Substitutions in a minibinder against DinB

A loop arginine near a cluster of histidines is the landmark of this site on the target, the bacterial damage-inducible protein DinB. The binder is a 68-residue helical miniprotein. All structures and binding changes here are computed from predicted interfaces, not measured.

Target sequence: MKEQILETWYINNRVNLMLLDAISDKGFECTLSKRGGRNVALQFAHMHLVRLYRIENYAKDLVKDQTRIDKEKKVTRDLLKKCLNESADAMAEFIGSGIDNEGKIKGFKRGVIPMLGYLISHEAHHRGSILLTLKTCGHPMPKEVRYGIWEWNRI

Starting binder: DEADDLLDELFEYADIADDYGADNKDAAEAARILRRAIKDLVKDDSERGIRRARRDYRRAMRLFRSSD

Predicted starting complex, target first:
């Protein structure tokens, strides 16, 4: 049970990595926002930050050495992959502690499984926005990636 | 408990405000207030701490509602 729950989280993170590997440098700069909202790179950075927000007040040791993304600097593919892998590991430990505590997790009253579902749903929401942004800006993902991110039995 | 219920609400609206705050200054400020309130309430969940967090929540929600 615990292993499947943690693997579910890591499959979600690998979906992000599949997209990161396929997005062109120009694709990372695409945005549909007219008011200076998040481009594709910053949407991935936001996922990393939200993971840390969930953890930081309850398990400071898990986040103290996390890489911070400075939006005033260029946010690269390699930086995003490093950050998402680091925060995925931190979140996996936080989730693991909730599983070990009868499914109870600090900061989410319904427990660790609904929190996992919420986190995956939040990142899928941003992936949907990212894929639409890329398509609209003329940098669509190839079919292999668009289909591959659905294939959770192979990811 | 009352602090746990408030924390759930603070997280919920911090996430919402953060999402809308990508291109809305008032929503971004609301998110910052809510994230700070979470930090302060985790640190001090006494009656005084709860009252402070509720004031911060109301202030943030006024900003967020005004952001359209």
């Amino acid at each position: 049970m615990k292993e499947q729950i943690l693997e579910t989280w890591y499959i979600n993170n690998r979906v992000n990595l599949m997209l990161l590997d396929a997005i062109s440098d120009k694709g990372f700069e695409c945005t549909l926002s007219k008011r200076g909202g998040r481009n594709v790179a910053l949407q991935f950075a936001h996922m990393h930050l939200v993971r840390l927000y969930r953890i930081e007040n309850y398990a400071k040791d898990l986040v103290k050495d996390q890489t911070r993304i400075d939006k005033e600097k260029k946010v690269t593919r390699d930086l995003l992959k490093k950050c998402l892998n680091e925060s995925a590991d931190a979140m996996a430990e936080f989730i693991g502690s909730g599983i070990d505590n009868e499914g109870k997790i600090k900061g989410f009253k319904r427990g660790v499984i609904p929190m996992l579902g919420y986190l995956i749903s939040h990142e899928a929401h941003h992936r949907g926005s990212i894929l639409l942004t890329l398509k609209t800006c003329g940098h669509p993902m190839p079919k292999e990636v668009r289909y591959g991110i659905w294939e959770w039995n192979r990811i | 408990d009352e602090a746990d219920d408030l924390l759930d609400e603070l997280f919920e609206y911090a996430d919402i405000a953060d999402d809308y705050g990508a291109d809305n200054k008032d929503a971004a400020e609301a998110a910052r207030i809510l994230r700070r309130a979470i930090k302060d309430l985790v640190k001090d969940d006494s009656e005084r701490g709860i009252r402070r967090a509720r004031r911060d929540y109301r202030r943030a929600m006024r900003l967020f509602r005004s952001s359209d």

Initially, the binder's first helix runs past target K109, R54 and R38, the following loop meets target S33 and R35, and the second helix rests on target Y53, N57 and Y58. Each design is made from, and compared with, the best so far, called the template. Substitutions always refer to the binder.

What does D15V, in the first helix, do?

Result: It is predicted to weaken binding greatly. Binder D15 forms a salt bridge with target R54 and a hydrogen bond to target Y118. Valine can make neither, which may be why this design cannot be placed reliably.

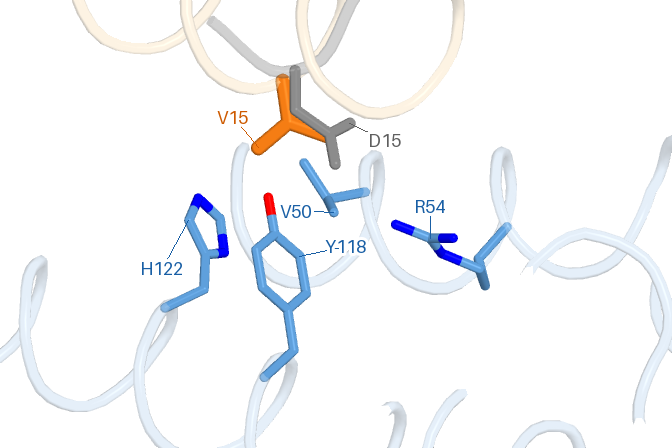
D15V near target V50, R54, Y118 and H122, with the old side chain gray, the new one orange and target residues blue. Throughout, dashed lines are the polar contacts of just the one model drawn; the text goes by what most predictions agree on, which may be fewer bonds.

What happens with E12M/D15V, a turn apart on that helix?

Result: The predicted effect is strongly negative. Binder E12 has no steady contact to lose, but the polar bonds of D15 are again removed, and the pose is again uncertain.

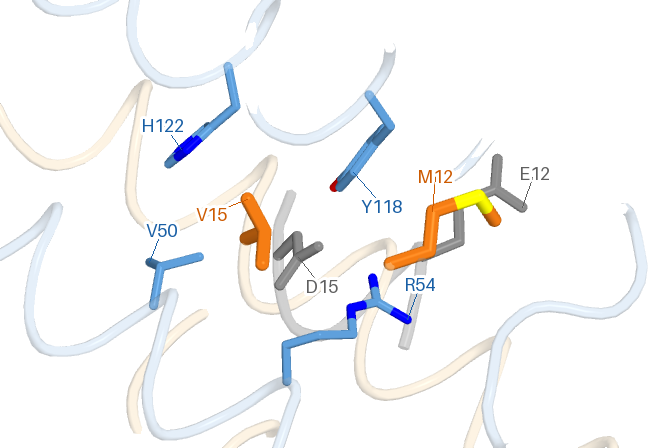
E12M/D15V with target V50, R54, Y118 and H122.

How does D19H/D23R, spanning the first helix and loop, fare?

Result: It is predicted to weaken binding sharply, with no dependable pose. Binder D19 lies at the edge of target R38, H125 and H126, while D23 hydrogen-bonds to target S33 and rests against target R35. Trading two acids for histidine and arginine plausibly clashes with this positively charged patch, though either could be responsible.

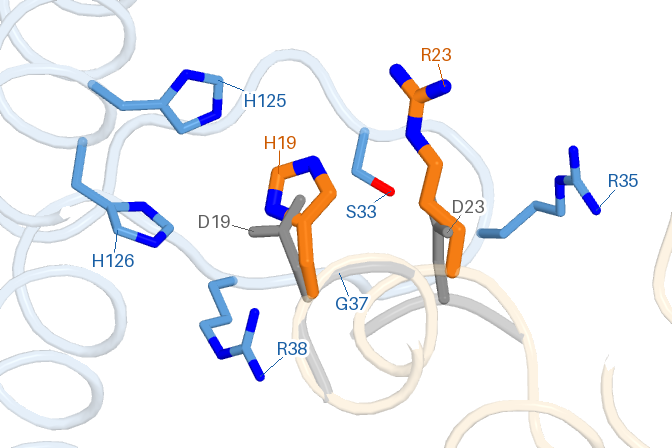
D19H/D23R laid onto the earlier pose, near target S33, R35, R38, H125 and H126.

What about L7K/D15E, both in the first helix?

Result: The predicted effect is negative, and the placement is uncertain. Binder L7 only grazes target Y58. Glutamate keeps the charge at 15 but may be too long for aspartate's bonds to target R54 and Y118; the new lysine could equally be at fault.

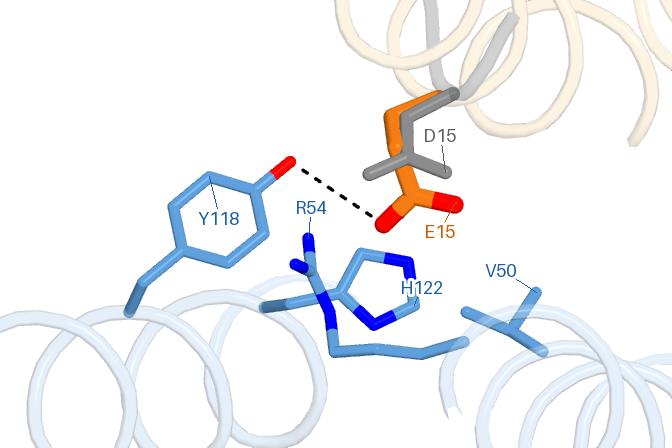
D15E with target V50, R54, Y118 and H122.

What follows from the neighboring pair L7A/D8S?

Result: The pair is predicted to strengthen binding and becomes the template. Alanine brushes target Y58 as leucine did. Binder D8 hydrogen-bonded to the backbone of target K109; serine bonds to the backbones of both F108 and K109. Binder D4 gains a backbone bond to target G107, while D5 trades its salt bridge with target K109 for packing. Smaller side chains may let the helix settle against this loop, but neither substitution is tested alone.

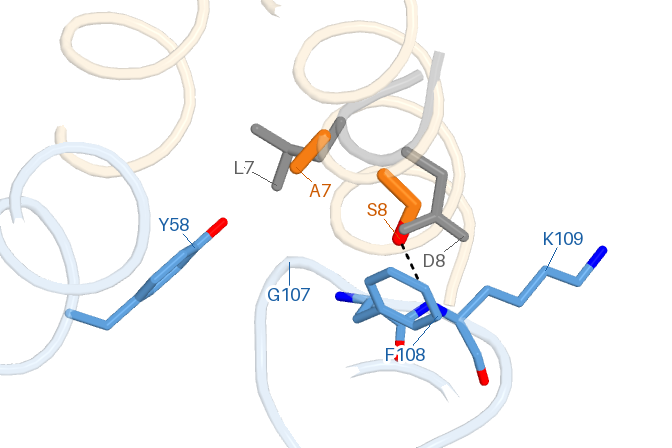
L7A/D8S with target Y58, G107, F108 and K109.

How does S8M change this template?

Result: It is predicted to weaken binding greatly. Methionine lacks the hydroxyl that can bond to the backbone of target F108 and K109, and its length probably crowds that loop. No trustworthy pose emerges.

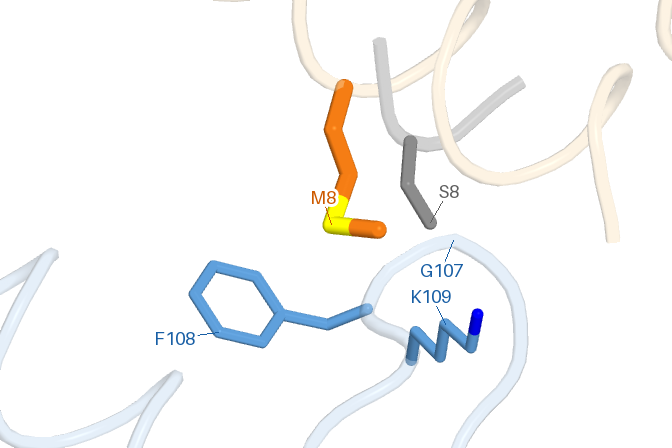
S8M with target G107, F108 and K109.

What is the effect of D4F/D19V, at opposite ends of the first helix?

Result: The predicted effect is strongly negative, and the pose is unresolved. Binder D4 bonds to the backbone of target G107, and D19 lightly touches target R38 and H126. Both replacements put hydrocarbon beside polar groups, so either may contribute.

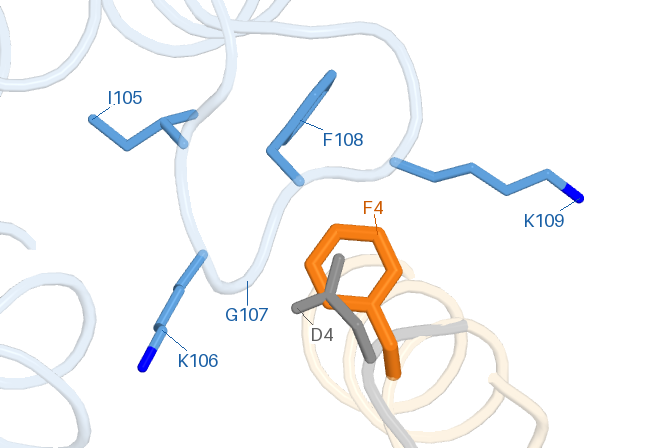
D4F beside target residues I105 to K109.

What does S8Q do?

Result: It is predicted to weaken binding. Serine's backbone bonds give way to glancing contact with target G107, F108 and K109, and binder D4 and F11 both lose hold of target G107. Polarity alone seems insufficient here; the side chain apparently must also be short.

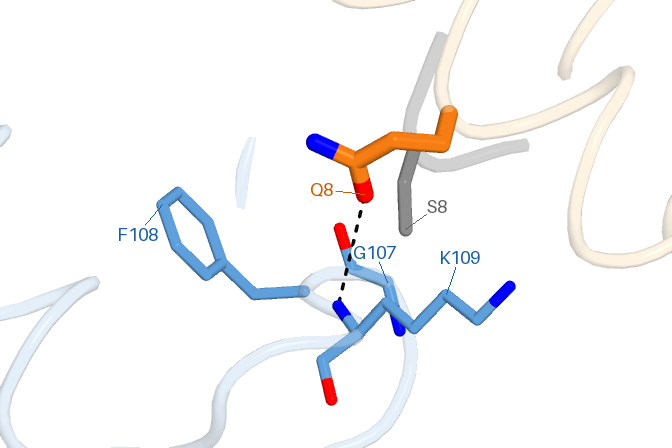
S8Q with target G107, F108 and K109.

How does E12M fare by itself?

Result: The predicted effect is positive, and E12M joins the template. Glutamate had no steady partner, whereas methionine just reaches target Y118, although binder S8 loses its bond to the target F108 backbone. A flexible nonpolar chain may suit the aromatic surface, but so light a contact is only a partial explanation.

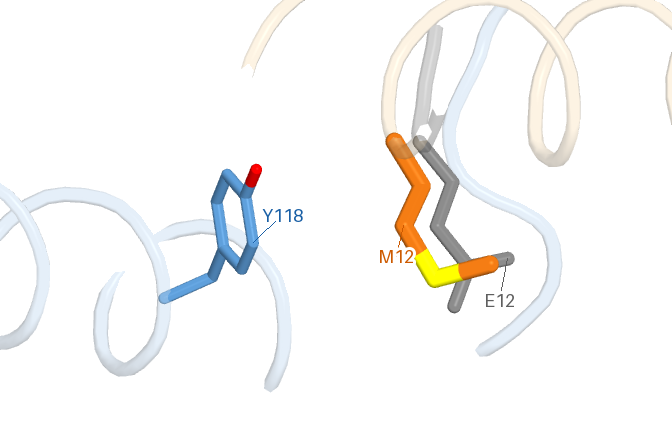
E12M with target Y118.

What about M12F/I38R, one in each of the first two helices?

Result: The pair is predicted to weaken binding sharply, leaving the placement uncertain. Binder M12 skims target Y118, and I38 skims target N57. A rigid ring may not fit at 12, or the arginine may be repelled by target R54; the two cannot be separated.

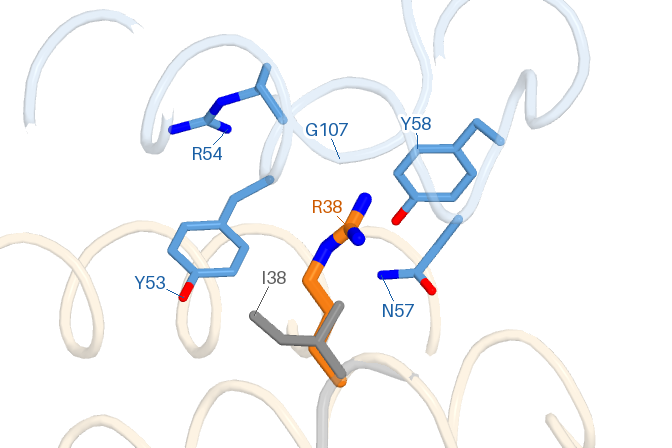
I38R laid onto the earlier pose, with target Y53, R54, N57, Y58 and G107.

What happens when S8Q is combined with a second-helix substitution, as S8Q/D26S?

Result: The predicted effect is strongly negative. Position 26 has no steady contact either way. Glutamine keeps the backbone bond to target K109 but loses serine's packing against F108 and K109. Binder D5 regains its salt bridge to target K109, yet D4 comes away from target K106 and G107, and F11 from G107. This echoes S8Q alone, though D26S may add to the loss.

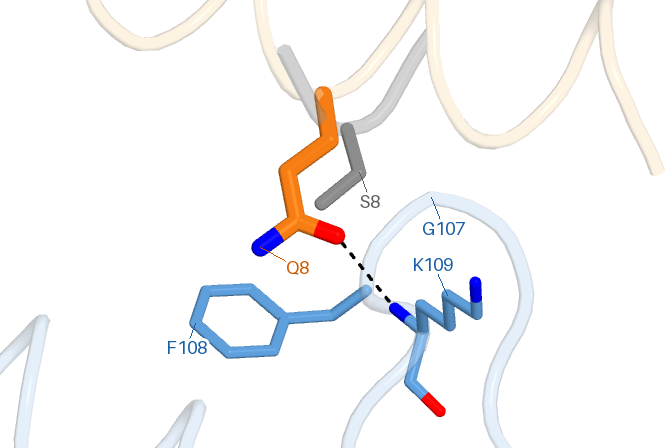
S8Q in the S8Q/D26S design, with target G107, F108 and K109.

How does this template respond to D15V/A22S, in the first helix and loop?

Result: The pair is predicted to strengthen binding and is carried forward. Valine gives up the bonds to target R54 and Y118 and lightly touches target V50, Y118 and H122. Serine keeps alanine's contact with target R38 but not G37.

The surroundings rearrange. Binder F11 leaves target Y58 and G107 and gains Y118, while binder D18 and D19 gain hydrogen bonds to target H46 and H122, respectively. Binder D23 loses a backbone bond to target G37. The histidine bonds may repay the lost salt bridge. Since D15V fared badly earlier, its effect seems to depend on A22S, the intervening substitutions, or both.

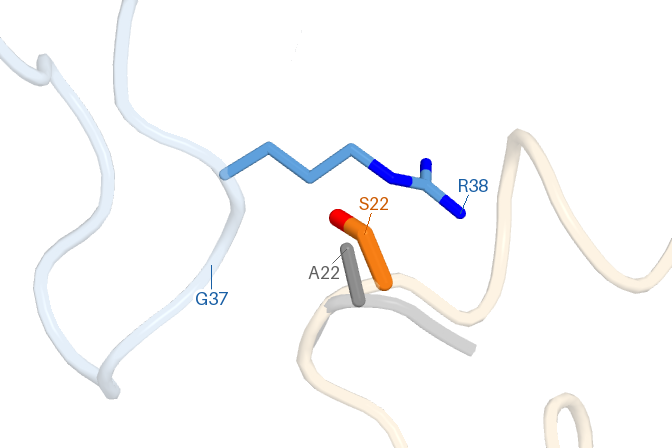
A22S with target G37 and R38.

What does D4I, near the amino terminus, do?

Result: It is predicted to weaken binding greatly. Aspartate lies against target K106 and bonds to the G107 backbone; isoleucine merely grazes target K109. Binder D5 recovers its salt bridge to that lysine, apparently too little to replace the polar anchor.

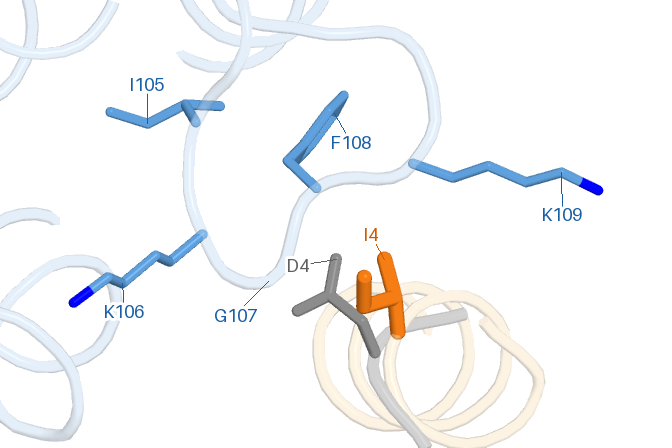
D4I beside target residues I105 to K109.

What about D68Q, at the carboxyl terminus?

Result: The predicted effect is positive, and D68Q enters the template. It removes a negative charge, but neither residue steadily touches the target, so the contacts do not explain the gain.

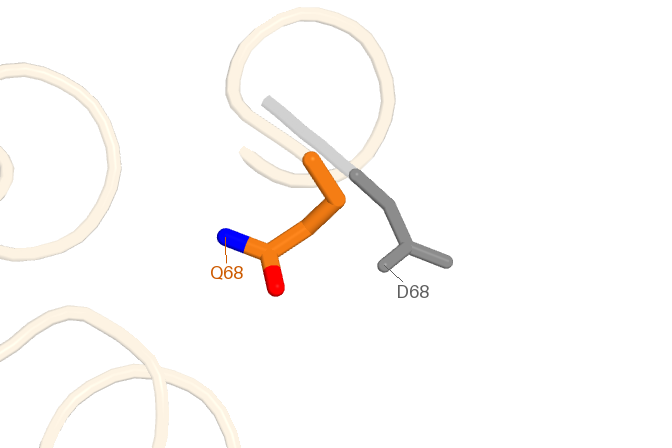
D68Q, with no target residue close enough to be drawn.

How does R35H, in the binder's second helix, fare?

Result: It is predicted to weaken binding sharply, and no reliable pose remains. Binder R35 lies against target Y53. Arginine's long chain and flat, charged tip suit an aromatic ring, and the shorter, mostly neutral histidine probably cannot reproduce that contact.

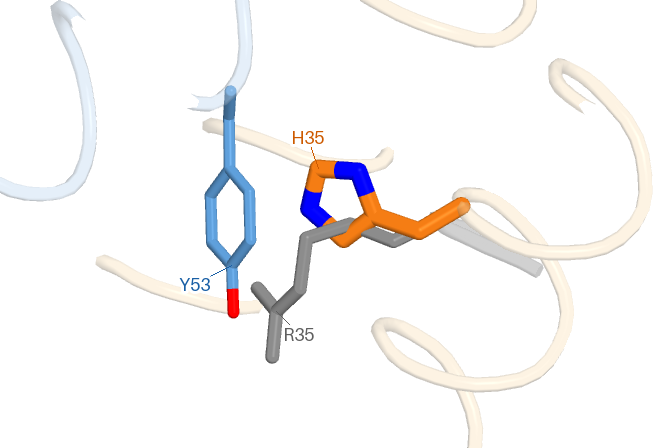
Binder R35H with target Y53.

What does K39R, a turn further along, do?

Result: The predicted effect is about neutral, so the template stays. Lysine brushes target N57, and arginine brushes target E56 and N57, consistent with a peripheral position that tolerates either base.

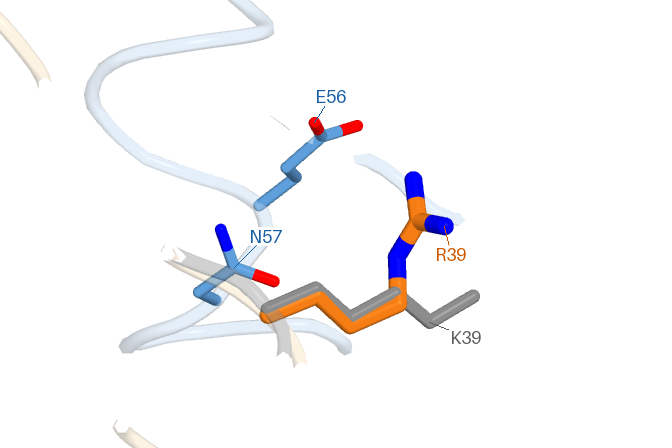
K39R with target E56 and N57.

The best design is L7A/D8S/E12M/D15V/A22S/D68Q. It has a confidently modelled interface and is predicted to bind far more strongly than the start.

Final binder: DEADDLASELFMYAVIADDYGSDNKDAAEAARILRRAIKDLVKDDSERGIRRARRDYRRAMRLFRSSQ

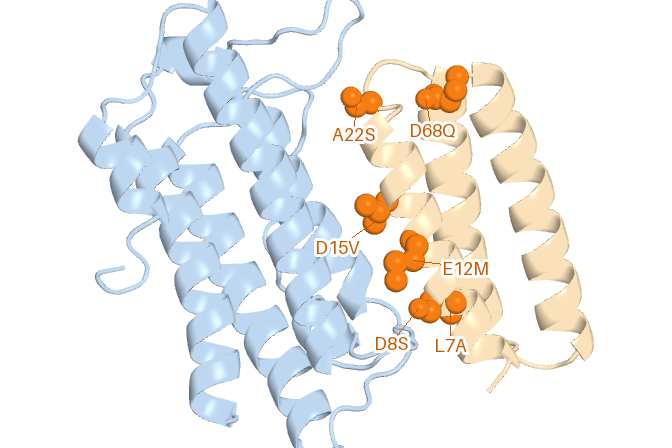
The final complex, with the target pale blue, the binder pale orange and side chains that differ from the start as orange spheres.

Against the target's K106 to K109 loop, the predictions favor short polar side chains: aspartate at binder position 4 and serine at 8, with D5 resting on target K109. In the middle they favor nonpolar packing, with binder F11 on target Y53, R54 and Y118, and M12 on target F108 and Y118. Binder R35 and V42 cover target Y53 and Y58.

At the arginine and histidine patch, the predictions favor acids. Binder D18 pairs with target R38, D19 hydrogen-bonds to target H46, H122 and H126, and D23 lies against target R35, with binder S22 beside target R38. Valine at 15 is favored only in this later setting. The predictions argue against long side chains at 8, hydrophobic ones at 4, histidine at 35 and, less certainly, replacing the acids at 19 and 23.